Substitutions in a minibinder against the bacterial UPF0102 protein EDM56_03900

The starting design is a helical minibinder of 66 residues, modelled against a helix, a loop and a strand of its target, the bacterial UPF0102 protein EDM56_03900. Every structure and effect on binding here is a computed estimate, presumably reasonable but never measured.

Target sequence: MKGYSRSQLGQAGEDMAEAYLQEQGYEILARNFRTRHGEIDRIVRQGSTLVFVEVKTRRSLTHGTPTEAITVQKRQKLRQTALAYLQEHGGNGEILRFDVISILLQNAEPPKIEHLQNAF

Starting design: SRREILREFSRRMAALIIERKTSGKMSAEEFNDRAGALVDEYAARSGLSPAHMFVIAAVVGERLRQ

The two are predicted to dock like this:
Amino acid sequence: MKGYSRSQLGQAGEDMAEAYLQEQGYEILARNFRTRHGEIDRIVRQGSTLVFVEVKTRRSLTHGTPTEAITVQKRQKLRQTALAYLQEHGGNGEILRFDVISILLQNAEPPKIEHLQNAF
Amino acid sequence: SRREILREFSRRMAALIIERKTSGKMSAEEFNDRAGALVDEYAARSGLSPAHMFVIAAVVGERLRQ
């Protein structure tokens, strides 16, 4: 992987997460959906399941660096933002899911992608 | 077809990963350069984004670890 700034790393990760979701058959409904409460990186659908996705991207320069857990405060903001999406776009009978996609960018190795369904 | 293009990419990426692991002579820089070139070539041929090609490479890498 090229050397990236922090913002370039985040953008690369979101692009990869979106491509991953498309490969898995998800339909992309929104990107970086923002309200005064917060932002959701991706909102996607698979069948009757509406999925709110947080993307976490890191570069592995240290062994065993774990993916940071989503704080209680962040989860509350994400849920408030998801509710705003539903109020704006309508949502009837959909199963709601909150996922994390963790992307590890590695030097001289392919990226590692983990999709943590129902992660929050 | 796109399907054939992506299968060819997967095979070439797998070969590169194996060469990196087994030869002991490929530097990190050489691997990154060659992997990037494969990504760029197949993104152009398939019409998919470079990010999409990196996702396929991640899948290939995971399969080789299993």
């Amino acid at each position: 992987m090229k050397g990236y700034s922090r913002s370039q790393l985040g953008q690369a990760g979101e692009d990869m997460a979106e491509a991953y979701l498309q490969e898995q058959g998800y339909e992309i409904l929104a990107r970086n959906f923002r309200t005064r409460h917060g932002e959701i990186d991706r909102i996607v659908r698979q069948g009757s399941t509406l999925v709110f996705v947080e993307v976490k991207t890191r570069r592995s320069l240290t062994h065993g660096t774990p993916t940071e857990a989503i704080t209680v405060q962040k989860r509350q903001k994400l849920r408030q933002t998801a509710l705003a999406y539903l109020q704006e776009h309508g949502g009837n009978g959909e199963i709601l899911r909150f996922d994390v996609i963790s992307i590890l960018l590695q030097n001289a190795e392919p990226p590692k992608i983990e999709h943590l369904q129902n992660a929050f | 077809s796109r399907r054939e293009i992506l299968r060819e990419f997967s095979r070439r990426m797998a070969a590169l990963i194996i060469e990196r692991k087994t030869s002991g002579k490929m530097s990190a820089e050489e691997f990154n350069d060659r992997a990037g070139a494969l990504v760029d070539e197949y993104a152009a041929r398939s019409g998919l984004s470079p990010a999409h090609m990196f996702v396929i490479a991640a899948v290939v890498g995971e399969r080789l670890r299993q």

Binder helix 3 supplies most of the interface. Its A51 and H52 lie along the target helix bearing D15, M16, A19 and E23, while its F54, V55 and A58 cover a largely nonpolar patch around target M16, Y20, P111 and I113. Binder I17 in helix 1, with F31 and N32 in helix 2, meets the target loop from N107 to P110. Each mutant is made from the incumbent, the best design so far, and compared with it.

1. Q: What does A to L at position 51 do? A: It is computed to be unfavorable. Alanine sits against target D15 and M16, and with leucine the binder cannot be placed reliably. There may be too little room for a larger side chain.

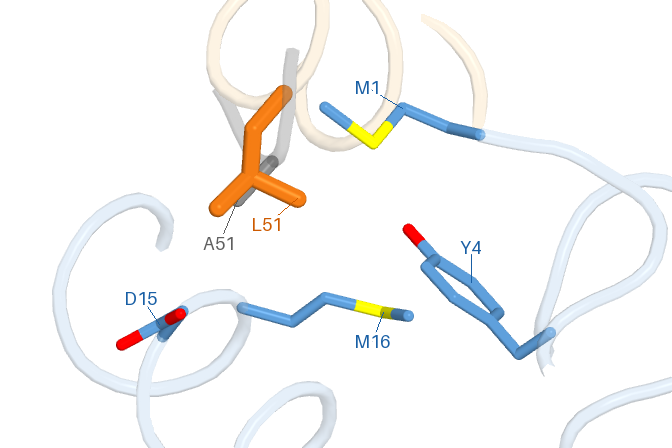
A to L at position 51 near target D15 and M16, with the old side chain gray, the new one orange and target residues blue. Dashes in these pictures mark polar contacts in a single prediction; the text follows the consensus of the predictions, so the two can differ.

2. Q: How does N to Y at position 32 fare? A: The calculation disfavors it. Asparagine hydrogen-bonds to target N107 and the backbone of A108. The mutant's pose is uncertain, but a bulky ring probably cannot reproduce the small amide's geometry.

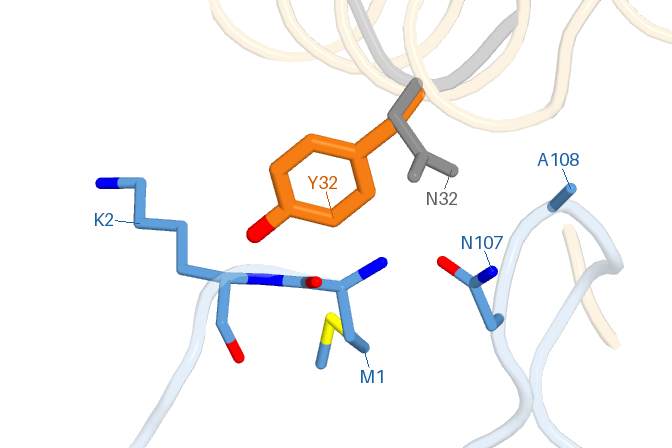
N to Y at position 32, overlaid on the earlier pose, near target N107 and A108.

3. Q: What follows from H to N at position 52 with F to A at position 54? A: The pair comes out behind in the prediction, with no dependable pose. Histidine touches target A19 and hydrogen-bonds to E23, while phenylalanine covers target M1, M16 and P111. Removing both rings plausibly costs packing, though their effects cannot be separated.

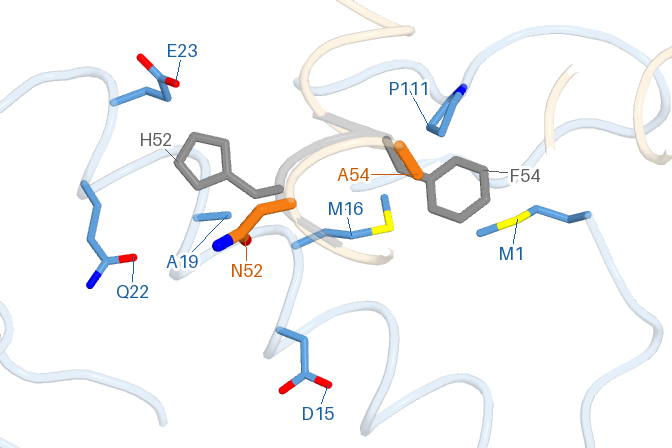
H to N at position 52 and F to A at position 54, overlaid on the earlier pose, near target M16, A19, E23 and P111.

4. Q: What about F to W at position 54? A: The modelled interaction gets much stronger, and this mutant becomes the incumbent. Tryptophan meets the same target residues, M1, M16 and P111. Its broader ring likely covers their nonpolar surfaces more fully.

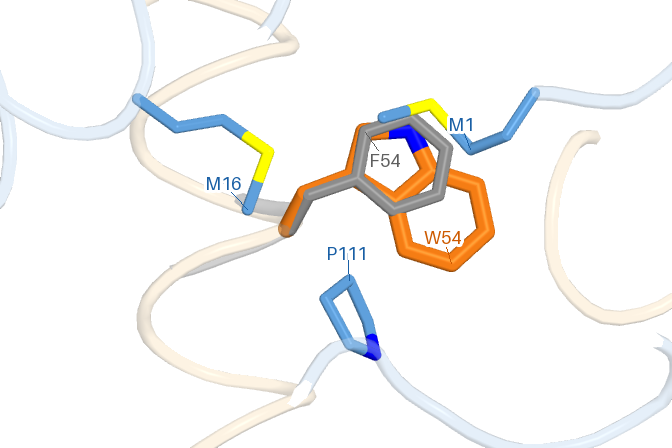
F to W at position 54, beside target M1, M16 and P111.

5. Q: How does F to D at position 31 compare? A: It is predicted to be very damaging. Phenylalanine rests on target A108 and E109, whereas aspartate leaves the binder's placement unresolved. It presumably sacrifices that packing and brings negative charge near the target glutamate.

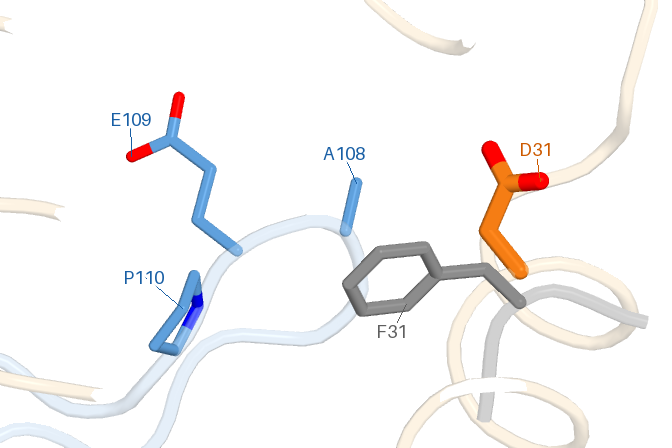
F to D at position 31, beside target A108, E109 and P110.

6. Q: What happens with A to K at position 51? A: The calculation strongly disfavors it. Lysine could in principle pair with target D15, but no trustworthy pose emerges. As with leucine, the space alanine occupies against target D15 and M16 seems too tight.

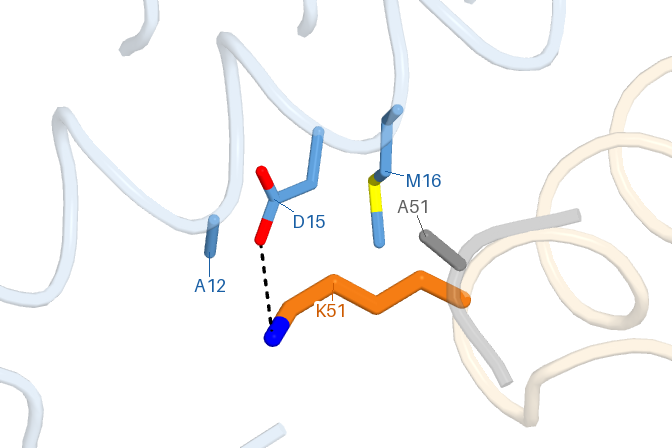
A to K at position 51, near target A12, D15 and M16.

7. Q: What comes of N to Y at position 32, W to Y at position 54 and A to V at position 58? A: This mutant falls far behind in the prediction, and its docking is uncertain. It alters the hydrogen-bonding site at the target loop, the ring over target M16 and the alanine against target P111 and I113. Binder Y32 is disfavored alone, but the others may contribute.

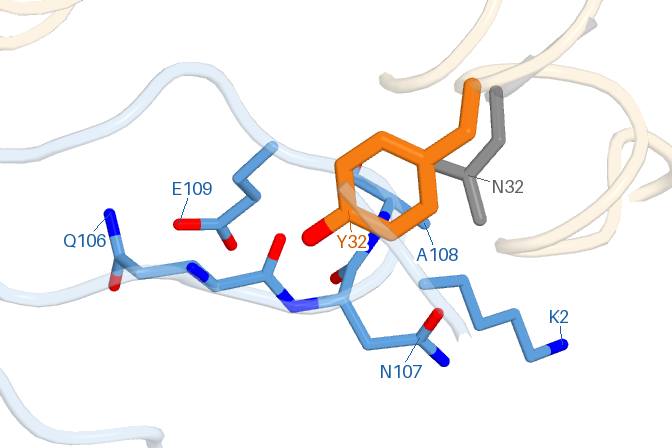
N to Y at position 32, overlaid on the earlier pose, near target N107, A108 and E109.

8. Q: What does H to K at position 52 do? A: The modelled interaction gets weaker. In this incumbent histidine simply rests on target A19, and lysine trades that contact for a salt bridge with target E23. An exposed charge pair may not repay the lost ring packing.

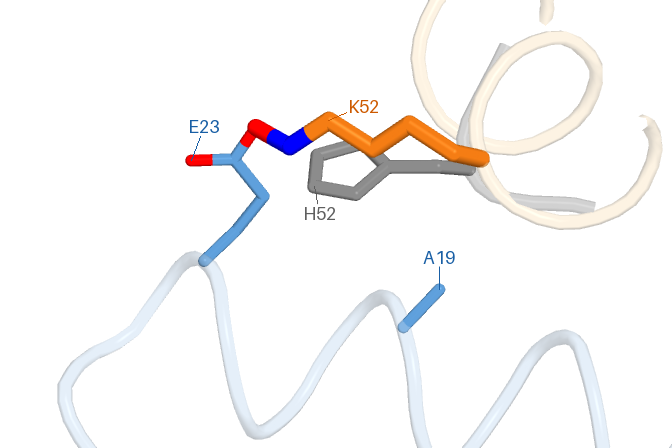
H to K at position 52, beside target A19 and E23.

9. Q: How do R to Y at position 20, P to V at position 50 and V to R at position 59 fare? A: Together they are computed to be favorable, and all are carried forward. Binder Y20 lies on target A108 as the arginine does, and neither residue at position 50 keeps steady target contact. Binder R59, unlike valine, reaches target E23 and forms a salt bridge. Further bridges join binder K21 to target E109 and binder D33 to target K2. The charge pairing may explain the gain, but no substitution is isolated.

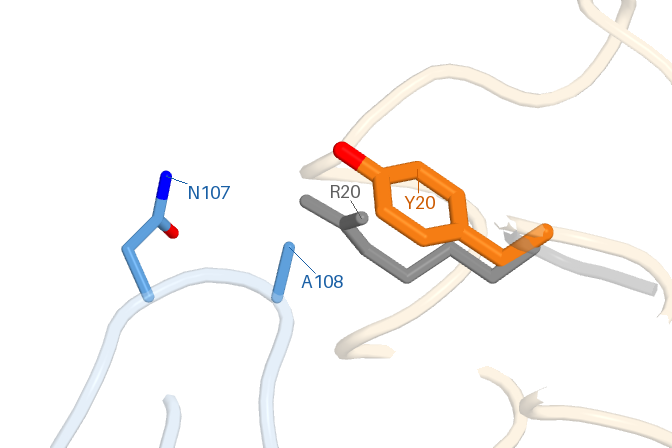
R to Y at position 20, near target N107 and A108.

10. Q: What about N to E at position 32, H to Y at position 52 and A to S at position 58? A: The set is predicted to be highly damaging. Glutamate keeps the hydrogen bond to target A108 but loses the one to N107, and tyrosine touches target A19 and E23 without histidine's hydrogen bond. Serine gains a bond to the backbone of target P111, apparently too little compensation.

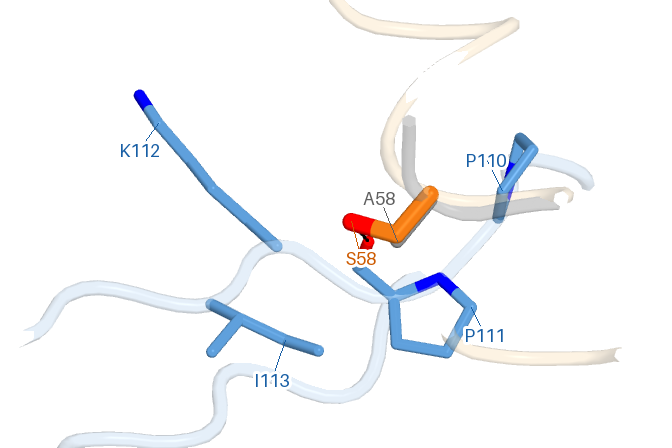
A to S at position 58, near target P111 and I113.

11. Q: What follows from K to N at position 21 with G to F at position 61? A: The modelled interaction gets much weaker, and the pose is unsettled. Neutral asparagine cannot keep lysine's salt bridge with target E109. Glycine only grazes target P110, so a phenyl ring might crowd that loop. Either could be responsible.

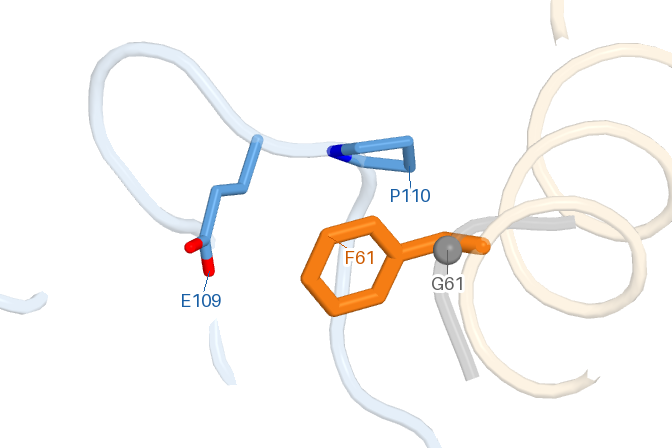
G to F at position 61, near target E109 and P110.

12. Q: How do V to W at position 55 and A to Y at position 58 compare? A: They are heavily disfavored by the calculation. Valine nestles among target M16, A19, Y20 and I113, and alanine against target P111 and I113. The mutant has no reliable placement, suggesting that large rings overfill this patch.

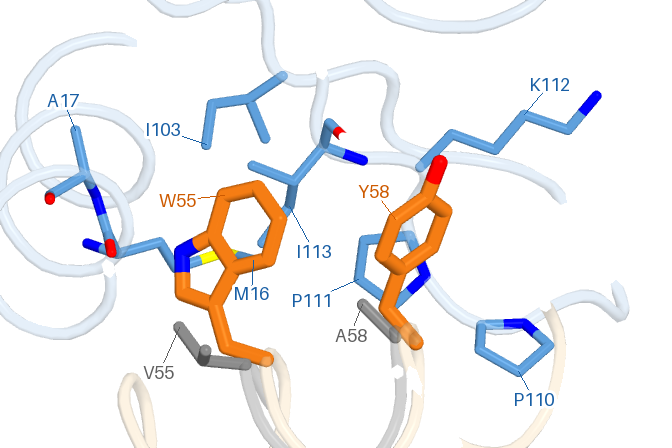
V to W at position 55 and A to Y at position 58, overlaid on the earlier pose, near target M16, P111 and I113.

13. Q: What happens with I to W at position 17, F to I at position 31 and W to I at position 54? A: The mutant comes out far behind in the prediction. Binder W17 extends its contact from target P110 to A108 and E109. However, binder I31 loses target E109, binder I54 loses target M1, and binder K21 loses its salt bridge. The new ring seemingly cannot replace those removed.

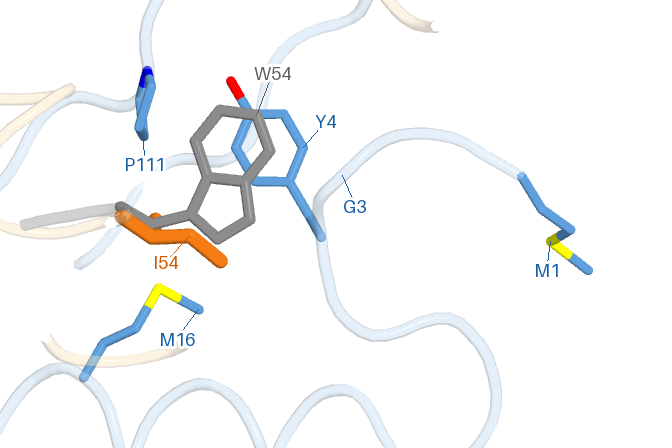
W to I at position 54, near target M1, M16 and P111.

14. Q: What comes of N to D at position 32, H to Y at position 52 and W to Y at position 54? A: The combination is computed to be very unfavorable, with no clear docking arrangement. Hydrogen bonds to target N107, A108 and E23 are at stake, as is packing around target M16. Aspartate's lack of a side-chain donor and the smaller ring at position 54 may both matter.

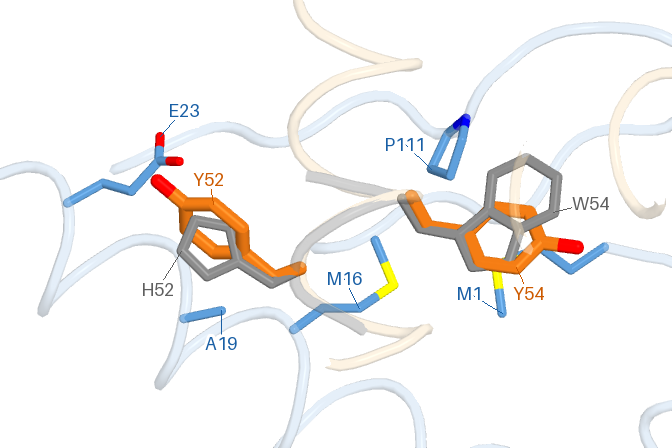
W to Y at position 54 and H to Y at position 52, overlaid on the earlier pose, near target M16, A19, E23 and P111.

15. Q: What about Y to K at position 20 with G to A at position 36? A: The pair is predicted to be advantageous and gives the new incumbent. Lysine only brushes target A108, where tyrosine packs, position 36 still lacks steady target contact, and binder K21 loses its bridge to target E109. These contacts do not explain the gain, though alanine might stabilize helix 2.

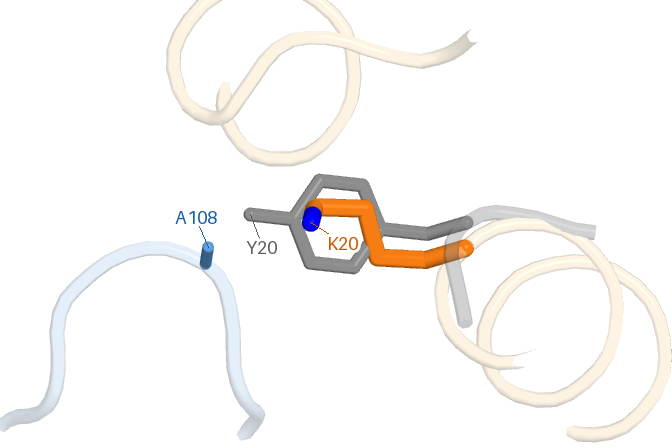
Y to K at position 20, near target A108.

16. Q: What does K to L at position 20 do? A: It comes out behind in the prediction. Leucine settles against target A108, which lysine hardly reaches, so the added contact does not account for the result.

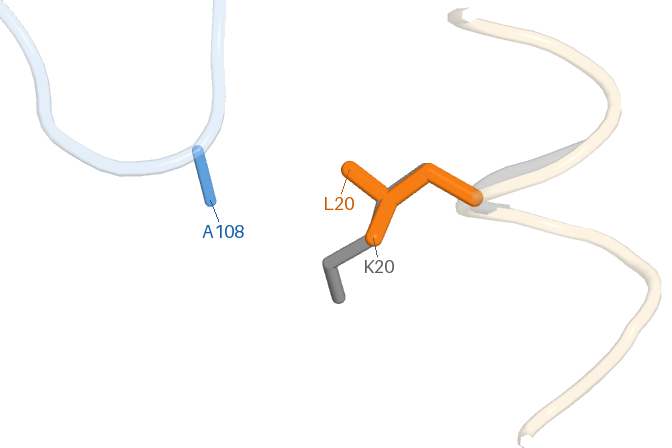
K to L at position 20, near target A108.

17. Q: How do I to L at position 17, V to L at position 55 and R to K at position 59 fare? A: The calculation strongly disfavors them. Contact with target P110 and the bridge to target E23 persist, and binder K20 now rests on target A108. Binder L55, however, keeps only target A19 and Y20, losing M16 and I113. That loss is a plausible cause, though not tested alone.

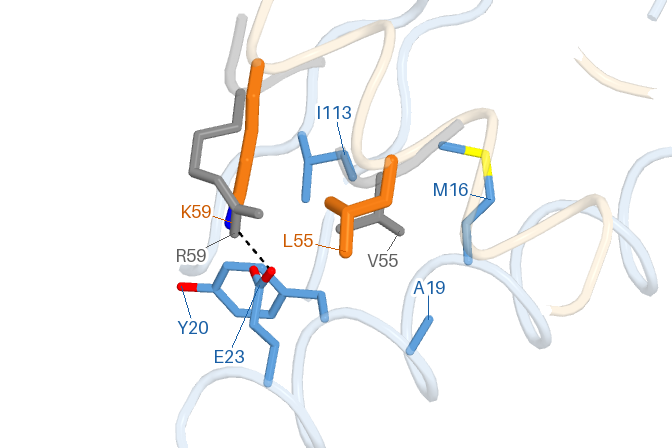
V to L at position 55 and R to K at position 59, near target M16, A19, Y20, E23 and I113.

The best design overall is mutant 15, far ahead of the start in the prediction. It carries K20, A36, V50, W54 and R59, and its interface is modelled with confidence.

Final design: SRREILREFSRRMAALIIEKKTSGKMSAEEFNDRAAALVDEYAARSGLSVAHMWVIAARVGERLRQ

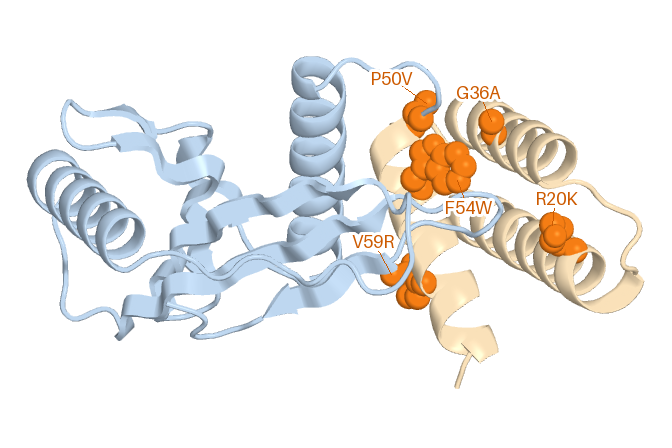
The final complex, with the target pale blue, the binder pale orange and side chains that differ from the start as orange spheres.

Against this target, the predictions favor a closely fitted binder helix 3: tryptophan at position 54 over target M16 and P111, compact valine at 55, and small alanines at 51 and 58. Target E23 is met by binder histidine at 52 and arginine at 59, although the arginine's benefit is not isolated. Along the target loop, the favored binder keeps nonpolar isoleucine at 17, aromatic phenylalanine at 31 and hydrogen-bonding asparagine at 32.

The predictions argue against bulk at position 51, aspartate at 31, tyrosine at 32, lysine at 52, leucine at 20 and paired large rings at 55 and 58. They also caution against giving up established packing or hydrogen bonds just to add a new contact.